Designing a minibinder for a polymerase nucleotidyl transferase domain

The target was a polymerase nucleotidyl transferase domain-containing protein from the TACK group.

Target sequence: MSQPGIPTHGHLYLHTSTIAGMMKMLWESRWRLLSLLREKLKEILNGTSAWDLAEPLKSFLKSLIEELKPLKIIISASLAKRRFVRGLSDIDILIVVDHDVPRDKRFMLTSLDDVDVEVTVVSKKELEKALEESRGFYVEAIKYGAVILAPNTPAG

Starting binder sequence: MKITERQAEKILYKLERLMERFPDISPKDIIVFKDMINDLIEALKIKDPEKIRKGIKEILEKYKDKFEDLDLFKRIKKYVNRFLKKLKEKDKQ

None of these binders was made or tested, so every structure and binding effect described here is a prediction.

The first variant carried Arg21Lys and Arg75Lys, which presumably left its binding on par with the starting design, our initial template. In helix 1, Lys21 kept arginine's salt bridge to the target's Glu118 and traded contact with Thr120 for a bridge to Asp92. In helix 4, Lys75 met the target's Phe107 much as arginine had. Lysine seemed an adequate stand-in, but the template stayed unchanged.

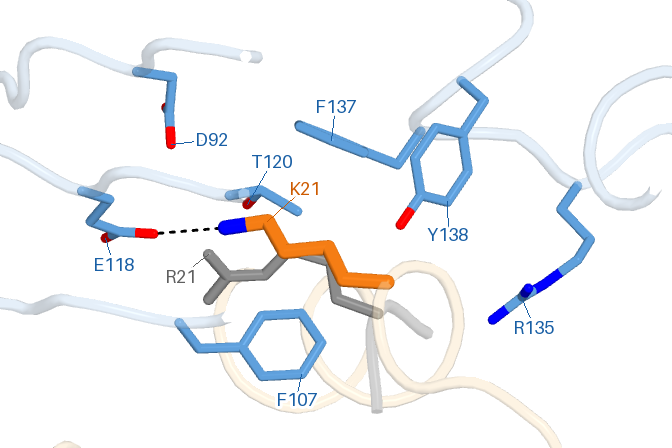
Arg21Lys, with the old side chain in gray, the new one in orange, and target residues including Asp92, Glu118 and Thr120 in blue. In every panel, a dashed line is a polar contact in that particular model; the text follows the consensus of the predictions, so the two can differ.

Tyr13Arg and Arg75Thr together strengthened the predicted interaction. Position 13, in helix 1, made no lasting target contact before or after. The smaller Thr75 gave up a hydrogen bond to the backbone of the target's Phe107 but still rested against that residue, and the binder's Leu18 now reached it too. A better fit around this ring may have helped, though neither mutation could be credited alone. Both entered the template.

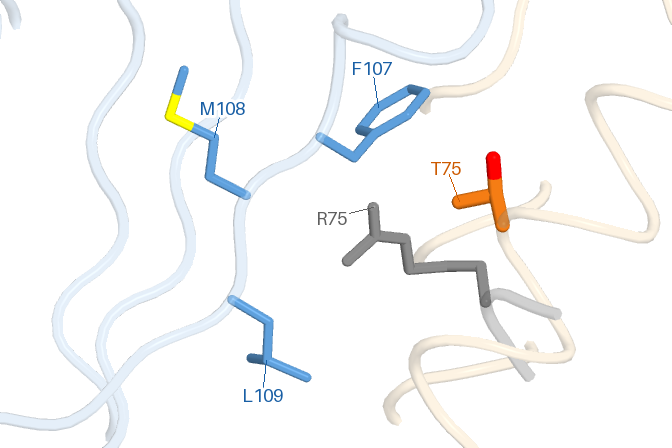
Arg75Thr beside the target's Phe107, Met108 and Leu109.

Set against this new template, the variant with Leu18Phe and Phe22Lys was predicted to bind far worse. Phe18, in helix 1, still touched the target's Phe107. In the following loop, however, Phe22 had lain against the target's Arg103 and Phe107, and lysine replaced that packing with a positive charge near the arginine, probably a repulsive pairing.

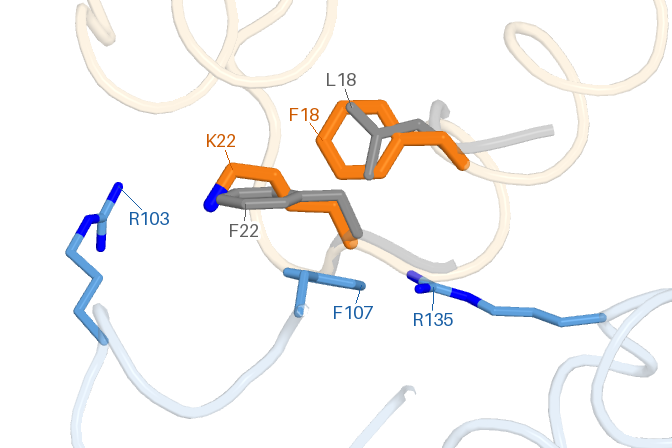
Phe22Lys and Leu18Phe with the target's Arg103, Phe107 and Arg135.

In terms of binding, Asp24Gly and Asp71Asn presumably made the design inferior to the template. Glycine in the loop removed a salt bridge to the target's Lys129. In helix 4, Asn71 relieved a like-charge pairing with the target's Asp104 but lost touch with Arg103. The binder's Lys10 and Lys14 also lost salt bridges, so the costs apparently outweighed the relief.

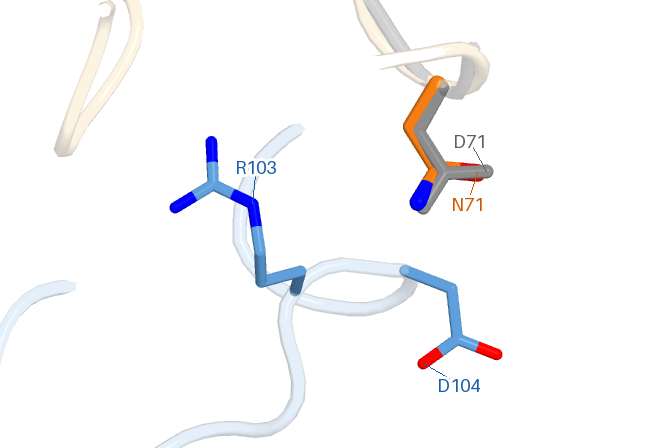
Asp71Asn near the target's Arg103 and Asp104, with the old binder laid onto the new pose.

Leu18Glu and Arg21Ala greatly weakened the predicted interaction, and the binder could not be placed reliably on the target. Leu18 had leaned on the target's Phe107, while Arg21 had bridged to Glu118 amid the target's Phe107, Phe137 and Tyr138. Putting a charge on the first and truncating the second plausibly dismantled a central patch.

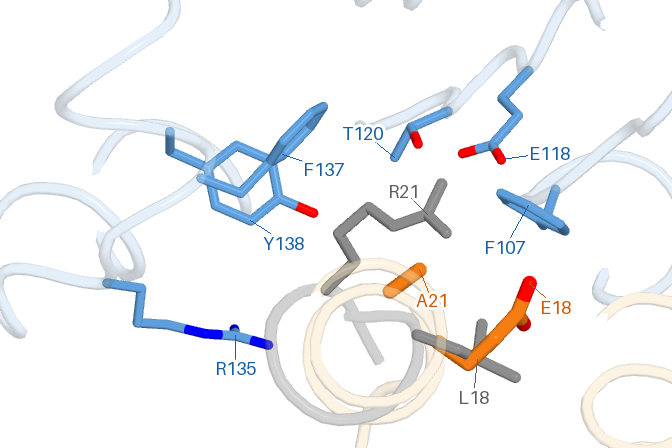
Arg21Ala and Leu18Glu with the target's Phe107, Glu118, Phe137 and Tyr138.

The variant with Lys10Tyr and Pro23Gly fell below the template in modelled binding. In helix 1, Tyr10 still touched the target's Asp90 but could not form lysine's salt bridge. Gly23 kept a backbone hydrogen bond to the target's Arg103, yet lost proline's packing against Arg106 and may have loosened the loop.

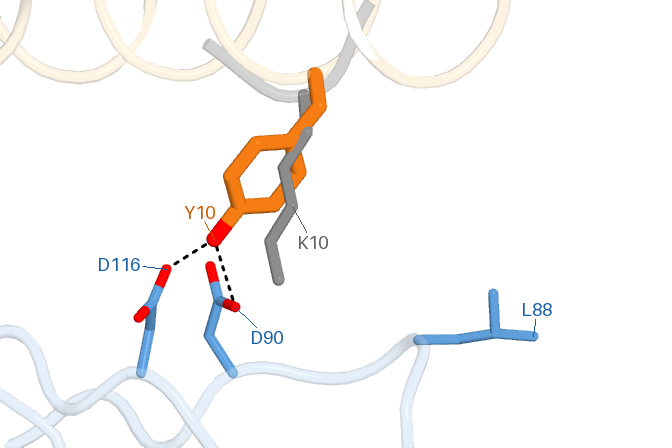
Lys10Tyr beside the target's Leu88, Asp90 and Asp116.

Lys10Phe and Glu20Asn presumably made a poorer binder than the template. Phe10 settled against the target's Leu88 instead of pairing with Asp90, while Asn20, in helix 1, preserved the backbone hydrogen bond to the target's Arg135. The missing positive charge at position 10 was again a likely cause.

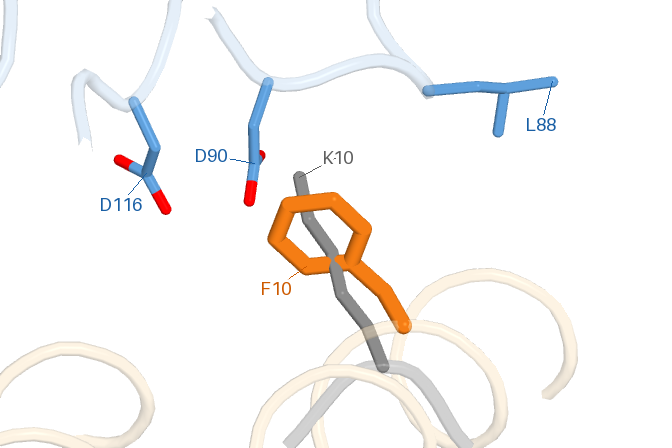
Lys10Phe with the target's Leu88, Asp90 and Asp116.

The thing to know about Arg21Glu and Asp71Ala was that they sharply weakened predicted binding, leaving no trustworthy bound structure. Alanine removed the side chain that had touched the target's Arg103 and Asp104. The charge reversal at position 21 looked more damaging, since it put an acid where arginine had paired with the target's Glu118.

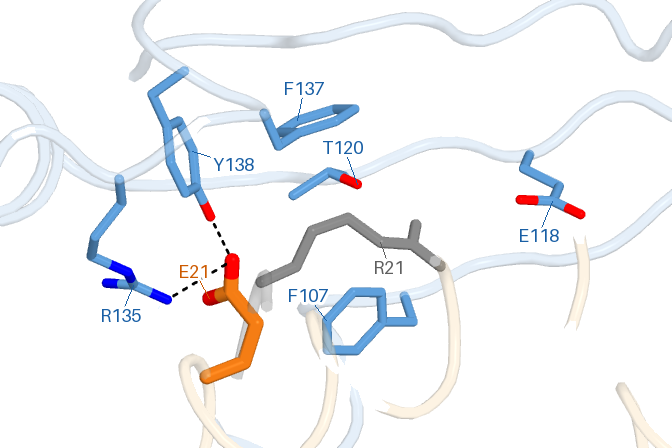
Arg21Glu with the target's Phe107, Glu118, Thr120 and Phe137.

Compared with the template, the Glu20Arg and Asp69Glu variant had far inferior computed binding, and its placement was uncertain. Glu20 had bonded through its backbone to the target's Arg135, and the loop residue Asp69 had bridged to the target's Arg103. Arginine may have been repelled by Arg135, or the longer acid may have fitted poorly, but no dependable contacts were available to say.

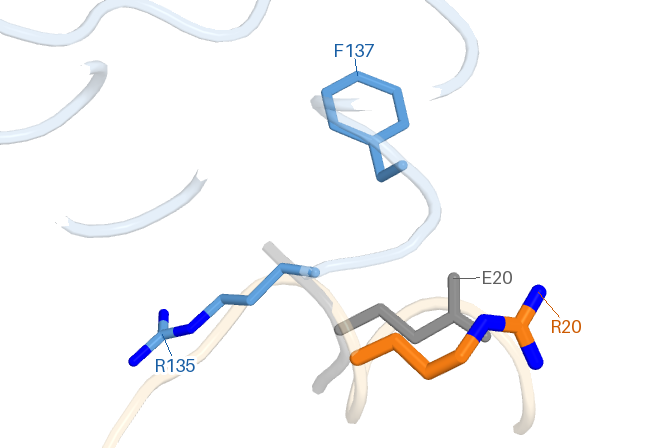
Glu20Arg near the target's Arg135 and Phe137.

Glu20Asp and Arg21Lys presumably made the binder superior to the template. The shorter Asp20 kept its backbone bond to the target's Arg135 and added packing against Phe137. Lys21 let go of the target's Thr120 but bridged both Asp92 and Glu118 while lying against Phe107 and Phe137. Arg21Lys had brought no gain alongside Arg75Lys, so the benefit may have depended on Asp20 or on the updated template. Both mutations were carried forward.

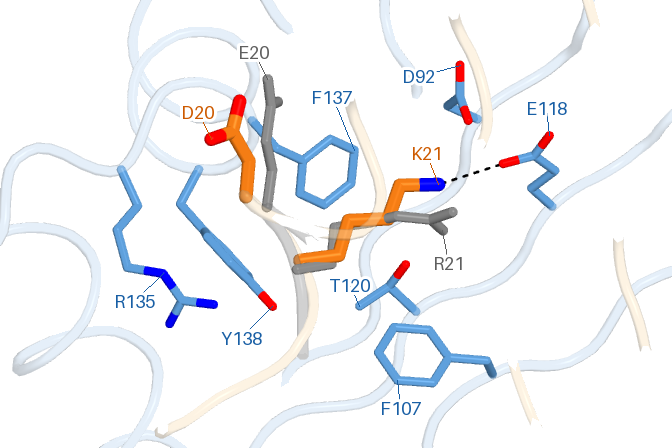
Arg21Lys and Glu20Asp with the target's Asp92, Glu118, Arg135 and Phe137.

Phe22Trp and Tyr79Asn severely weakened the modelled interaction. Trp22 stayed on the target's Phe107 but no longer lay against Arg103. In helix 4, Tyr79 had covered the target's Leu109 and hydrogen-bonded to Glu118, whereas asparagine only grazed Glu118 and seemed too short for either job.

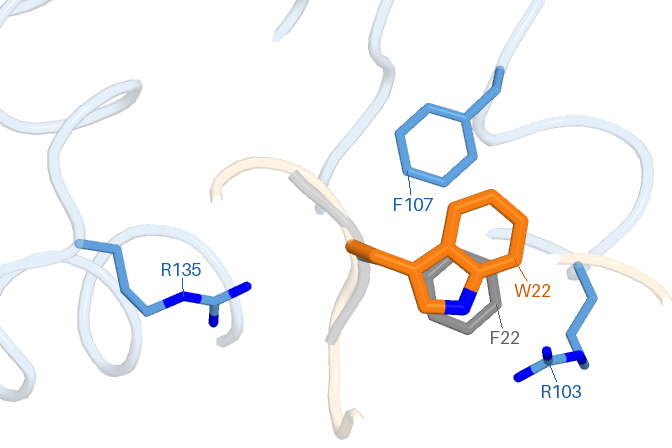
Phe22Trp beside the target's Arg103, Phe107 and Arg135.

The variant with Asp20Arg and Tyr79Trp came out far behind the template in predicted binding. Arg20 kept the backbone bond to the target's Arg135 but lost contact with Phe137. Trp79 preserved the packing against the target's Leu109 and Glu118 without tyrosine's hydrogen bond, suggesting that bulk alone was not enough. The binder's Arg82 also lost its bridge to the target's Asp116.

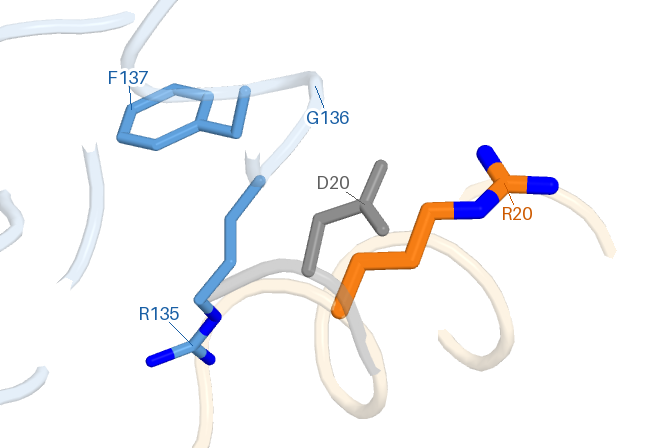
Asp20Arg with the target's Arg135, Gly136 and Phe137.

Lys21Trp and Lys86Ser presumably left binding far inferior to the template's, and no convincing bound arrangement emerged. Lys21 had paired with the target's Asp92 and Glu118, and Lys86, in helix 4, with the target's Asp116. Neither replacement offered these acids a positive charge, and tryptophan may also have been too bulky.

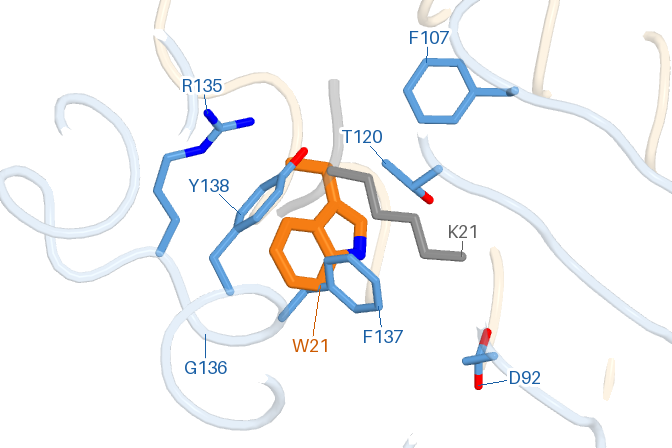
Lys21Trp near the target's Asp92, Phe107 and Phe137, with the variant laid onto the template's pose.

Arg6Met and Lys10Glu weakened the computed interaction. In helix 1, Met6 rested on the target's Leu88 just as arginine had. Glu10, by contrast, only brushed that leucine, losing lysine's hydrogen bond to its backbone and the salt bridges to the target's Asp90 and Asp116. This acidic patch appeared to want a positive partner.

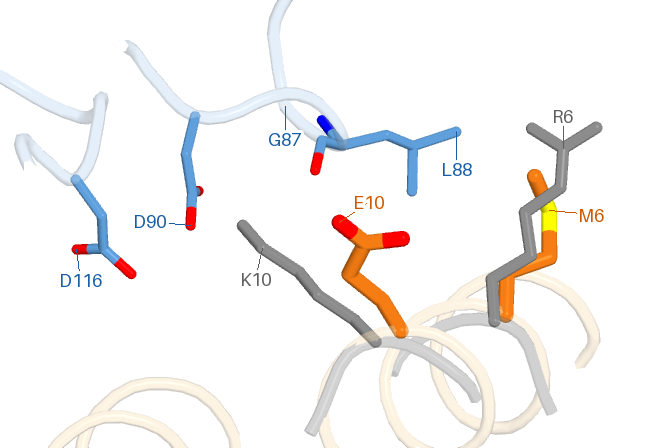
Lys10Glu and Arg6Met with the target's Leu88, Asp90 and Asp116.

Against the template, the Arg17Met and Asp24Tyr variant was predicted to bind less well. In helix 1, Met17 exchanged a salt bridge with the target's Asp92 for packing against Phe137. Tyr24 lost the bridge to the target's Lys129 and found no stable partner. The new hydrophobic contact apparently did not repay the lost charge pairs.

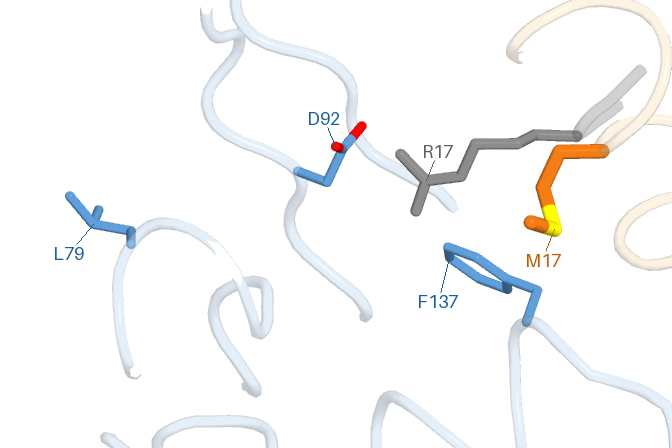
Arg17Met beside the target's Leu79, Asp92 and Phe137.

In terms of binding, Asp71Ile and Arg82Phe presumably made the design superior to the template. Ile71 gave up a salt bridge to the target's Arg103 but packed against both Arg103 and Asp104. Further along helix 4, Arg82 had made polar bonds to the target's Thr110, Ser111 and Asp116. Phe82 dropped these and lay against the target's Leu109, Thr110 and Asp116. Nonpolar side chains cost less to pull out of water, which may explain the gain, though the contacts alone did not. Both mutations were kept.

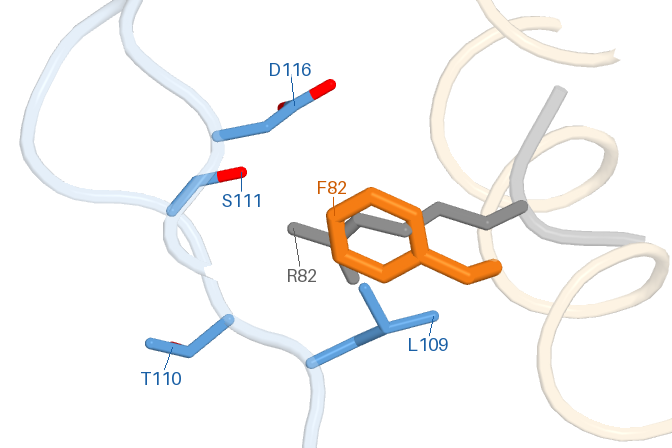
Arg82Phe with the target's Leu109, Thr110, Ser111 and Asp116.

That variant was the best overall, with predicted binding far better than the starting design's and a confidently modelled interface. It combined Tyr13Arg, Glu20Asp, Arg21Lys, Asp71Ile, Arg75Thr and Arg82Phe.

Final binder sequence: MKITERQAEKILRKLERLMDKFPDISPKDIIVFKDMINDLIEALKIKDPEKIRKGIKEILEKYKDKFEDLILFKTIKKYVNFFLKKLKEKDKQ

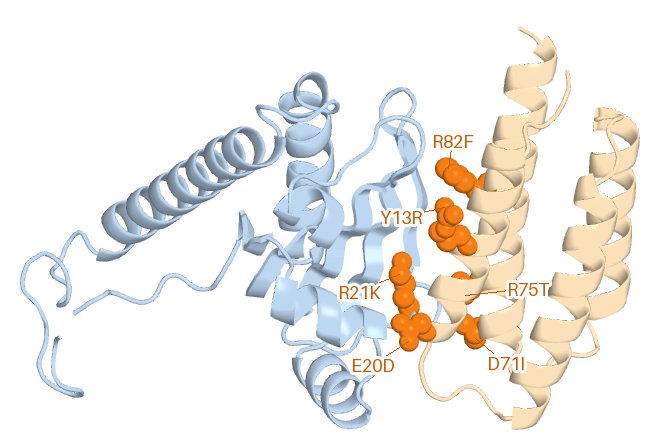
The whole final complex, with the target in pale blue, the binder in pale orange, and the side chains that differ from the start as orange spheres.

Because the mutations came in pairs, lessons about single positions remain inferences. The predictions favored positive side chains at binder positions 10, 14, 17, 21 and 86, facing the target's acidic Asp90, Asp92, Asp116 and Glu118. Position 21 looked especially important, with lysine or arginine supplying both a charge and a long stem to lie against aromatic rings. They also favored short acids at binder positions 20, 24 and 69, near the target's Arg135, Lys129 and Arg103 respectively.

Around the target's Phe107 and Leu109, the predictions favored close packing from the binder's Leu18, Phe22, Thr75 and Phe82, with Ile71 nearby and Tyr79 adding a hydrogen bond. They argued against removing the positive charge at binder position 10 or 21, adding one at 20 or 22, putting glycine in the loop at 23 or 24, and swapping in tryptophan at 21, 22 or 79.